The site on this target, a DUF2268 domain-containing protein from Paracoccaceae, poses a problem of mixed chemistry. Nonpolar side chains lie alongside exposed backbone and charges of both signs, so a binder must cover the greasy surface without stranding polar groups.

Target sequence: MTWHLHFLNARGQLDRWRPAVEEGVEKVRRRCARVVEALPAADFVVRAEPGGAIPEIGHVGQSPAPGVIFLTLDPTNPALVTHMGAAFERMVAHEVHHALRWEGPGYGDSLGEALVSEGLAGQFVRLLFQSPPEPWERSTPNAALREAAGRARTQWDATDYGHARWFYGRGELGRWTGYALGYRLVGLWLSERPGRSAADAAHEPAASFRPLLDRLAALGC

The starting design is an 89-residue minibinder: MRELTPEDLEEVKRRGFLPFFVFMGVPLEEIEEKFRKIMDEVNRAVREGKLEDDDDVYNLLKRLLKEFFPGFSAQAAYVLARIVIEKRR

Predicted complex (target, then binder):
């Protein structure tokens, strides 16, 4: 089934970007088709929101519900001009993995589920593009990852863990700590299973990854 | 933190609430009823002094969305929370 793009473009702010969005999503669809047995159902909702994206790249993706992907562009951010190629494609692929996961366990509600959902999405991008970790996936030094892994052991099942402090640096954790921790956790899990990939692990329960936290909590020892 | 005005509530609904639930096929009357109940709880929490930092807003909206729209992710609550946080100042 073809993916569907919906442009919220009443004020014309997306006119310039429509060709790049259409091309990028189609390139991602073709890449995904090589590694997944079935593409997920997806409605892509494309919108412009000044100040509503990651400042360093000018866009952000979200997968808030089954079959729905939001692609938000900040047309006032000059970084957008240089990030609508490969960086955009990687962002779309990240969100497509969330859509794959929605066909199984979903994003989830707990800290552990968020870490695994984001870590799998990051490792899926690595699979498709052979790319290095994104800035948010390599943002956290080993000492801070070790501390974060310790906290994650005790909060794994918590649903009130504080998403902003884990993923956006609104407290004692550094910016993007949850992305970096999740990426390393899933990477370690995959490194022990050479016949597996982020694509075929899309439905793996978060609990399968939890034991590897002990390894990350000992990091740098 | 200040209570959300009727104008604030319409913006939260338009930018954060409707895009998610309309695409999931939830009837508009149900969306309107449940949105009102959710936002009433947000303003009650403001009056009770329970929303001290951003994560208080995130945690509240995550809990309320799970109650009224089971099966929606924390990402939906995060989008709504960002807009609510923007408007509380």

All structures and binding effects here come from computational prediction, and none from a laboratory test. Each variant is compared with its parent, the best design so far. Edited residues always belong to the binder.

## Variant 1: positions 62 and 79

The edits are lysine 62 to arginine and valine 79 to isoleucine. Lys62, in binder helix 3, hydrogen-bonds to the backbone of target Asp109 and Thr159; Val79, in helix 4, rests against target Gln62.

Predicted binding is greatly reduced, with no reliable placement of the binder. Both edits preserve chemical character but add bulk, so either position may be short of room. The parent stays.

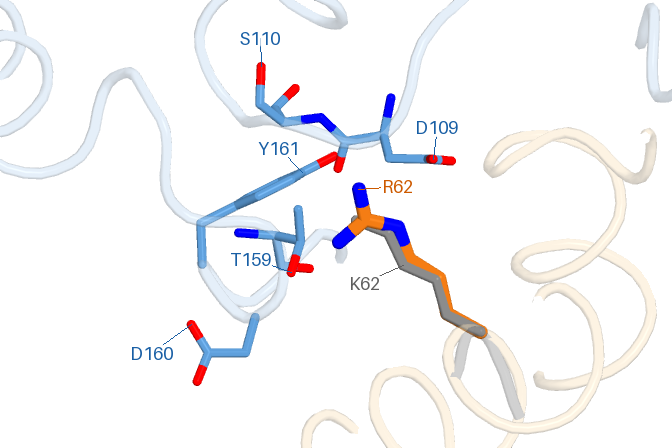
Lysine 62 to arginine, overlaid on the parent's pose near target Asp109 and Thr159, with the old side chain gray, the new one orange and target residues blue. Only one of the repeated predictions is pictured each time, with dashes for its possible hydrogen bonds; the text goes by what most predictions agree on, which may be fewer bonds.

## Variant 2: positions 24 and 40

This variant changes methionine 24 to alanine and aspartate 40 to alanine. Met24, in helix 1, lies against target Ala65, while Asp40, in helix 2, has no lasting target contact.

Predicted binding is essentially unchanged, and the parent stays. Ala24 only grazes target Ala65 and Val68, and Ala40 remains uninvolved. Elsewhere, binder Tyr78 gains a hydrogen bond to target His163, while binder Asp53 loses its salt bridge to target Arg165. Methionine's long side chain appears dispensable.

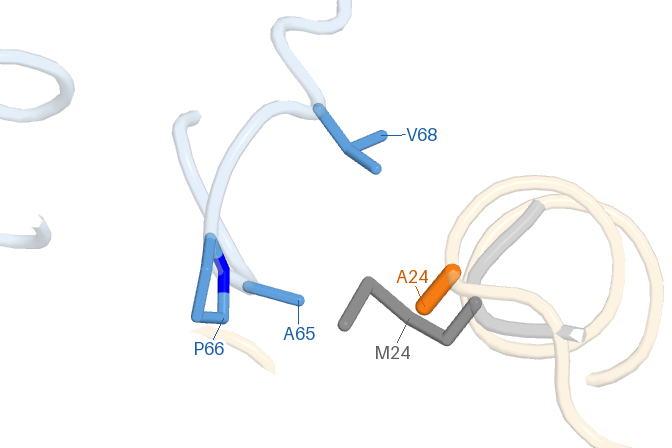
Methionine 24 to alanine, beside target Ala65, Pro66 and Val68.

## Variant 3: positions 55 and 78

Next come aspartate 55 to serine and tyrosine 78 to glutamate. Asp55, in helix 3, hydrogen-bonds to the backbone of target His163, Ala164 and Arg165 and forms a salt bridge with that arginine. Tyr78, in helix 4, sits against target His163 and Tyr168.

The result is a large predicted loss, with no dependable pose, and neither edit is kept. A carboxylate suits the backbone NH groups at the start of a target helix, a role serine probably cannot fill. Putting a charge in place of the aromatic ring may also hurt.

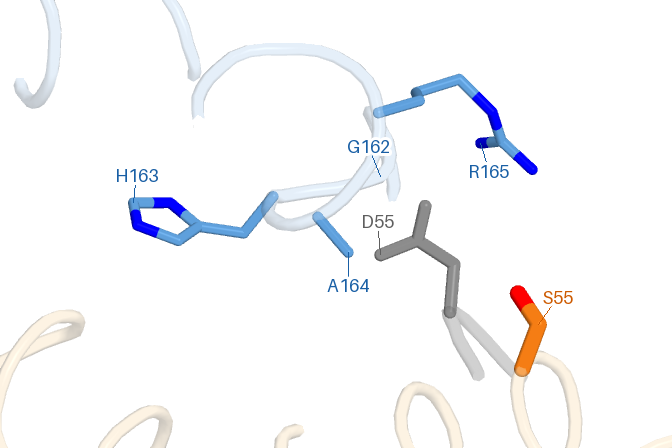
Aspartate 55 to serine, overlaid on the parent's pose by target Gly162, His163, Ala164 and Arg165.

## Variant 4: positions 20 and 53

The pair here is phenylalanine 20 to leucine and aspartate 53 to glutamate. Phe20, in helix 1, covers target Pro64 and Phe70, and Asp53, in a loop, pairs with target Arg165.

This is a far better predicted binder and becomes the parent. Leu20 keeps the same partners, while Glu53 merely brushes Arg165. Binder Val79 now reaches target Phe70, and binder Asp54 settles against target Arg170. The smaller leucine may let the surfaces fit more closely, though neither edit is tested alone.

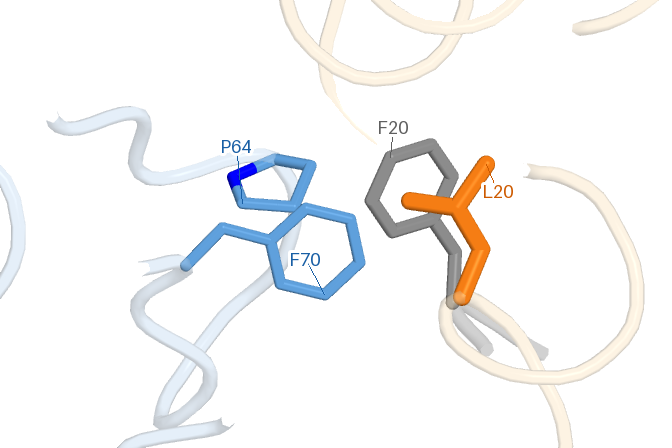
Phenylalanine 20 to leucine, beside target Pro64 and Phe70.

## Variant 5: positions 20 and 76

The edits are leucine 20 to glutamine and alanine 76 to valine. Leu20 contacts target Pro64 and Phe70; Ala76, in helix 4, meets the same proline.

A much weaker binder is expected, and no credible pose emerges. Glutamine brings a polar amide to a nonpolar patch, while valine may crowd the proline. Both are dropped.

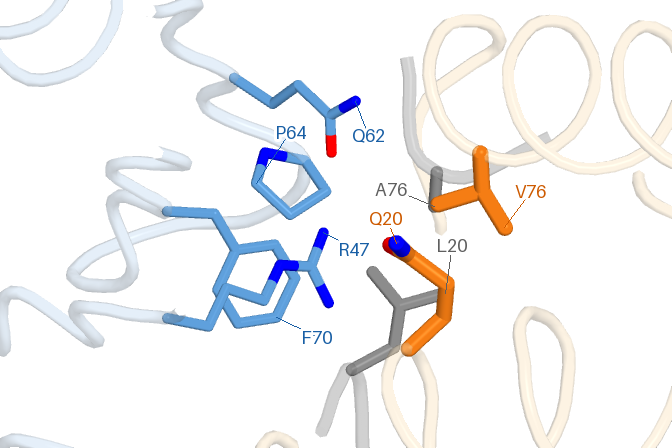
Leucine 20 to glutamine and alanine 76 to valine, near target Pro64 and Phe70.

## Variant 6: positions 76 and 78

Now alanine 76 to valine comes with tyrosine 78 to histidine. Ala76 lies against target Pro64. In this parent, Tyr78 hydrogen-bonds to target Tyr161 and leans on target His163.

Predicted binding is reduced, so the parent stays. Val76 still meets Pro64, and His78 both touches and hydrogen-bonds to His163. However, binder Ser73 loses a hydrogen bond to the Pro64 backbone, and binder Gln75 no longer rests on target Ser63. The branched valine may be disturbing the fit along this target loop.

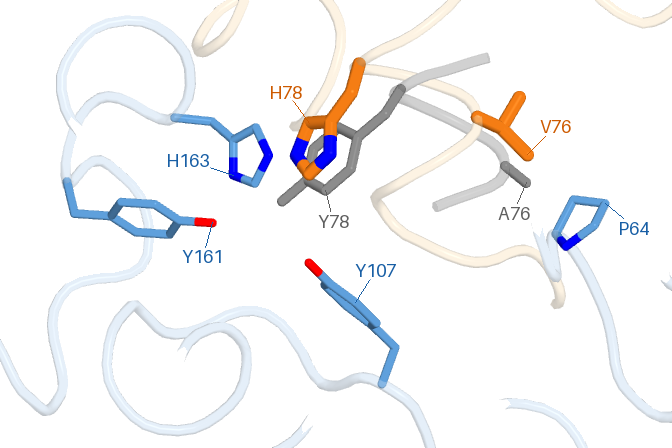
Tyrosine 78 to histidine and alanine 76 to valine, with target Pro64, Tyr161 and His163.

## Variant 7: positions 45 and 75

This variant carries alanine 45 to arginine and glutamine 75 to arginine. Ala45, in helix 2, has no regular target partner. Gln75, in helix 4, hydrogen-bonds to the backbone of target Ser63 and lies against Ser63 and Tyr107.

The predicted loss is large, and the edits are discarded. Arg45 finds no partner. Arg75 keeps Tyr107 and forms salt bridges with target Glu95 and Glu118, but gives up Ser63. The new charge pairs may not repay the lost hydrogen bond and the cost of stripping water from them.

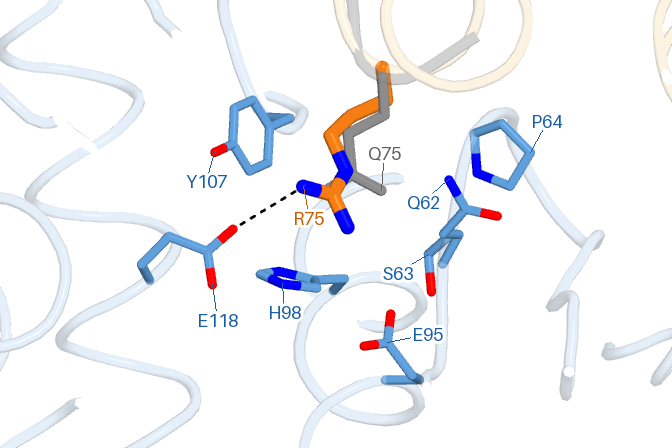
Glutamine 75 to arginine, among target Ser63, Glu95, Tyr107 and Glu118.

## Variant 8: positions 53 and 78

The edits are glutamate 53 to glutamine and tyrosine 78 to leucine. Glu53 makes only glancing contact with target Arg165, while Tyr78 engages target Tyr161 and His163.

Predicted binding holds about level, and the parent is retained. Gln53 has no steady partner. Leu78 keeps His163 without the hydrogen bond to Tyr161, and binder Tyr58 loses its contact with His163. Neither the charge at 53 nor the hydroxyl at 78 seems essential.

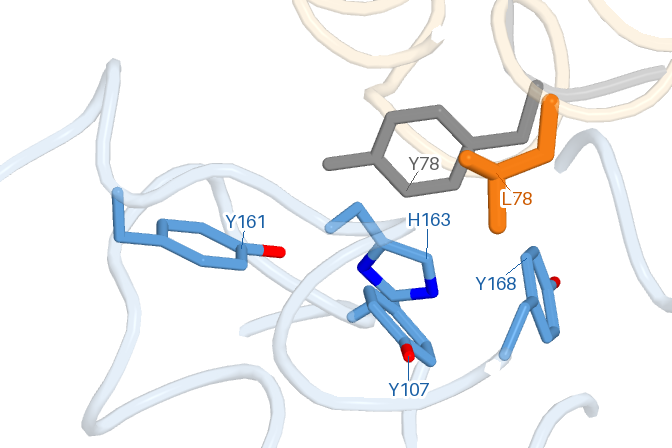
Tyrosine 78 to leucine, near target Tyr161 and His163.

## Variant 9: positions 74 and 79

Helix 4 receives alanine 74 to glutamate and valine 79 to serine. Ala74 skims target Gly108 and Asp109, and Val79 rests on target Gln62 and Phe70.

This is a much poorer predicted binder, with no settled position on the target. Glu74 could be repelled by Asp109, and Ser79 offers Phe70 little nonpolar surface. Neither is carried forward.

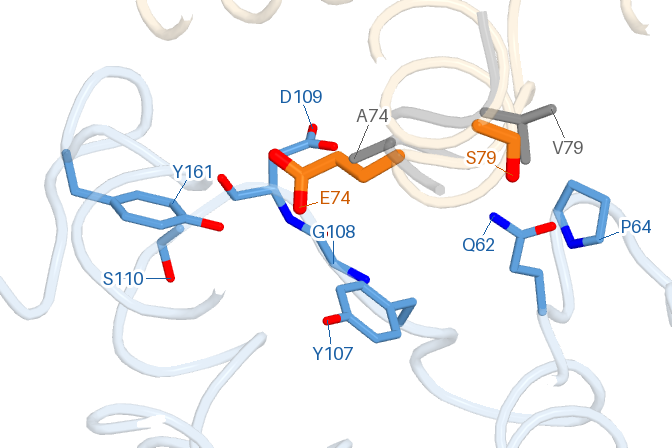
Valine 79 to serine and alanine 74 to glutamate, overlaid on the parent's pose near target Gln62, Gly108 and Asp109.

## Variant 10: positions 24 and 78

Here methionine 24 to glycine joins tyrosine 78 to histidine. Met24 spans target Ala65, Pro66 and Val68 in this parent; Tyr78 bonds to target Tyr161 and touches His163.

Predicted binding is improved, and this variant becomes the parent. Gly24 just grazes Val68, His78 stays against His163, and binder Phe23 gains contact with target Leu8. Removing methionine may let helix 1 settle, although alanine there brought no predicted gain in variant 2. His78 also appears in variant 6, which hints that Val76 was the liability there, but neither present edit is isolated.

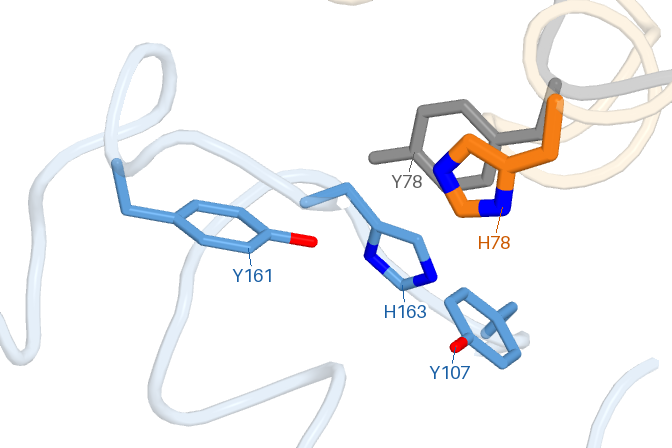
Tyrosine 78 to histidine, near target Tyr107, Tyr161 and His163.

## Variant 11: positions 82 and 83

The edits, both in helix 4, are arginine 82 to aspartate and isoleucine 83 to lysine. Arg82 lightly touches target Gly52, and Ile83 has no persistent target contact.

Predicted binding is sharply reduced, no trustworthy pose is found, and the parent stays. The old contacts do not explain this. One possibility is that these residues support the binder's own fold.

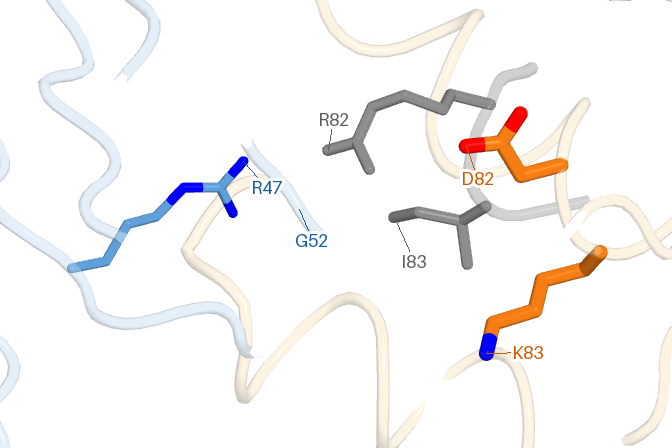
Arginine 82 to aspartate and isoleucine 83 to lysine, overlaid on the parent's pose near target Arg47 and Gly52.

## Variant 12: positions 61 and 82

This time leucine 61 to alanine accompanies arginine 82 to aspartate. Leu61, in helix 3, makes no steady target contact, and Arg82 only skims target Gly52.

The variant is expected to be a far weaker binder and cannot be placed reliably, so it is set aside. Asp82 is shared with variant 11, making the charge reversal a suspect, but shortening Leu61 could also loosen the binder's core.

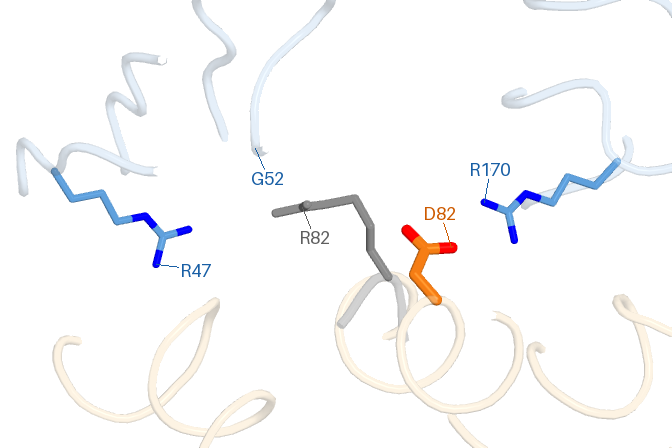
Arginine 82 to aspartate, with target Arg47, Gly52 and Arg170.

## Variant 13: positions 58 and 76

The edits are tyrosine 58 to tryptophan and alanine 76 to threonine. Tyr58, in helix 3, nestles against target His163, Ala164 and Tyr168. Ala76 now touches target Pro64 only lightly.

A large predicted loss follows, without a convincing pose, and the parent stays. Tryptophan may be too big for tyrosine's space. Threonine, branched like valine, may again crowd Pro64.

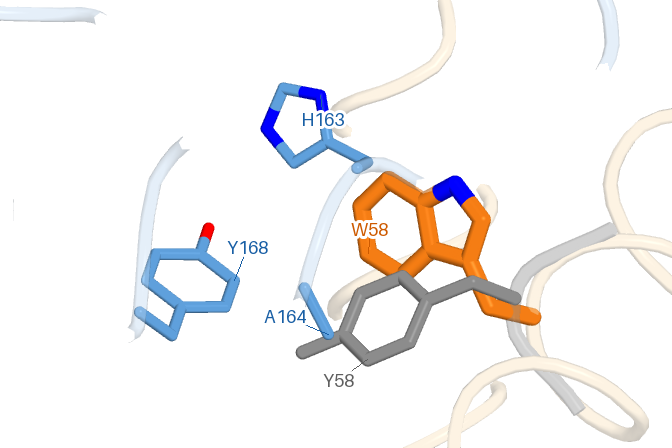
Tyrosine 58 to tryptophan, beside target His163, Ala164 and Tyr168.

## Variant 14: positions 19 and 20

Helix 1 receives proline 19 to leucine and leucine 20 to glutamine. Pro19 brushes target Leu8, Arg47 and Phe70, while Leu20 covers target Pro64 and Phe70.

Predicted binding is greatly reduced, and both edits are dropped. Leu19 meets Phe70 and Gln20 keeps leucine's partners, but binder Phe23 loses target Leu8, and binder Ser73 loses a hydrogen bond to the Pro64 backbone. As in variant 5, a polar amide probably suits this patch poorly. Removing proline may also reshape the helix.

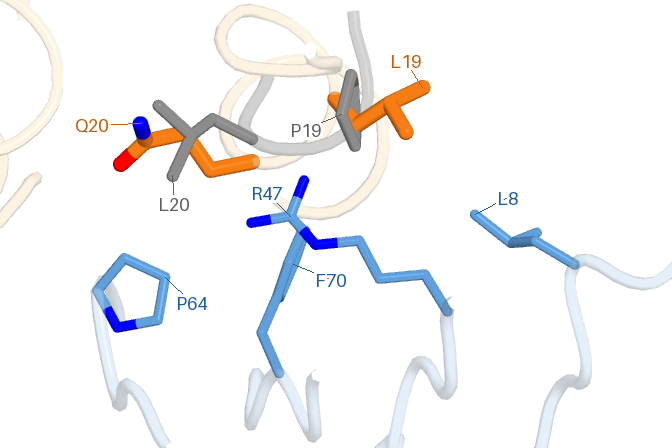
Leucine 20 to glutamine and proline 19 to leucine, near target Leu8, Pro64 and Phe70.

## Variant 15: positions 36 and 83

This variant combines arginine 36 to proline, in helix 2, with isoleucine 83 to lysine. Neither original residue holds a steady target contact.

It is a far poorer predicted binder, and the parent stays. Pro36 has no target partner. Lys83 forms a salt bridge with target Glu49 but sits close to the positive target Arg47. Repulsion may offset the attraction, and proline may disrupt helix 2.

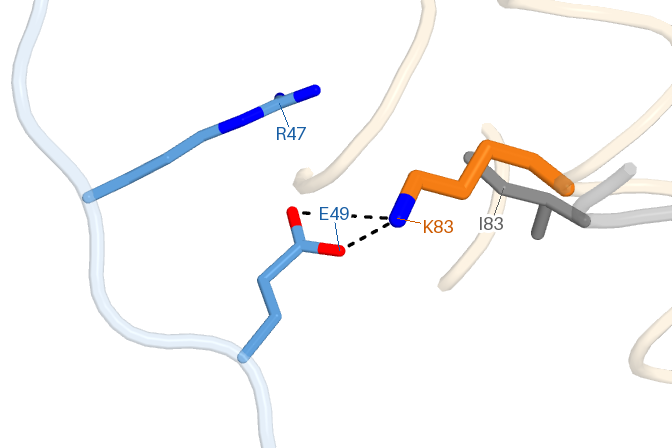
Isoleucine 83 to lysine, near target Arg47 and Glu49.

## Variant 16: positions 54 and 72

The edits are aspartate 54 to glycine and phenylalanine 72 to valine. Asp54, in helix 3, lies against target Arg170 and forms a salt bridge with it. Phe72, in a loop, rests on target Ala65.

The predicted loss is large, with no reliable pose, and neither edit is kept. Glycine removes the charge and may fray the helix, while valine may fall short of Ala65.

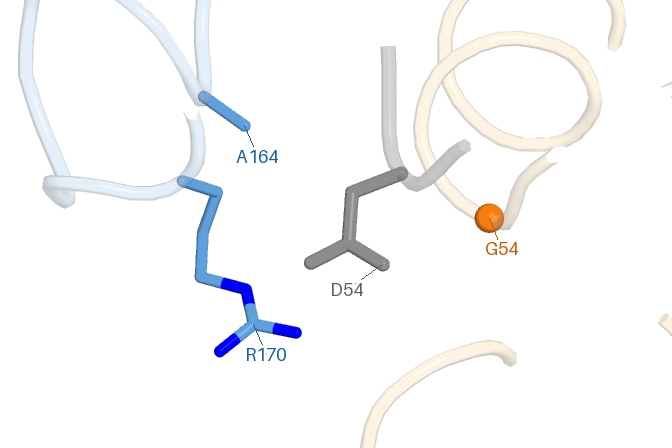
Aspartate 54 to glycine, overlaid on the parent's pose near target Ala164 and Arg170.

## What the predictions favor

The best design is variant 10, carrying phenylalanine 20 to leucine, methionine 24 to glycine, aspartate 53 to glutamate and tyrosine 78 to histidine. It is a far better predicted binder than the starting design, with a confidently modelled interface.

Final sequence: MRELTPEDLEEVKRRGFLPLFVFGGVPLEEIEEKFRKIMDEVNRAVREGKLEEDDDVYNLLKRLLKEFFPGFSAQAAHVLARIVIEKRR

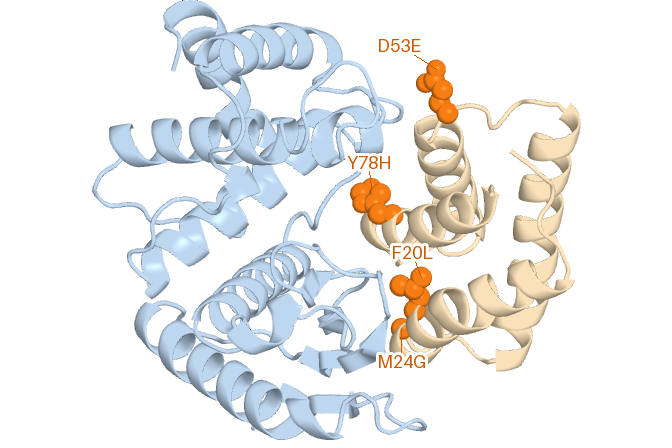
The final complex, with the target pale blue, the binder pale orange and side chains that differ from the start as orange spheres.

Because every variant pairs edits, preferences at single positions are inferences. The predictions favor nonpolar cover from binder Leu20 on target Pro64 and Phe70, Phe23 on target His6, Leu8 and Val45, and Phe72 on target Ala65. Binder Val79 and Tyr58 seem well sized for target Gln62 and the His163 region, respectively. Position 24 needs no large side chain, and 78 accepts tyrosine, leucine or histidine.

The favored polar contacts often involve the target's backbone: binder Asp55 with target His163 through Arg165, Lys62 with target Asp109 and Thr159, Ser73 with target Pro64, and Gln75 with target Ser63. Binder Asp54 and Asp55 complement target Arg170 and Arg165. Glu53 also pairs with Arg165 in the final model, though its charge seems optional. Binder Arg15 and Lys66, never edited, answer target Glu49 and Asp109.

The predictions argue against polar residues at binder positions 20 and 79, extra bulk at 58, 62 or 76, acids at 74, 78 or 82, lysine at 83, and proline within helix 2. They also disfavor trading the backbone hydrogen bond of Gln75 for new salt bridges.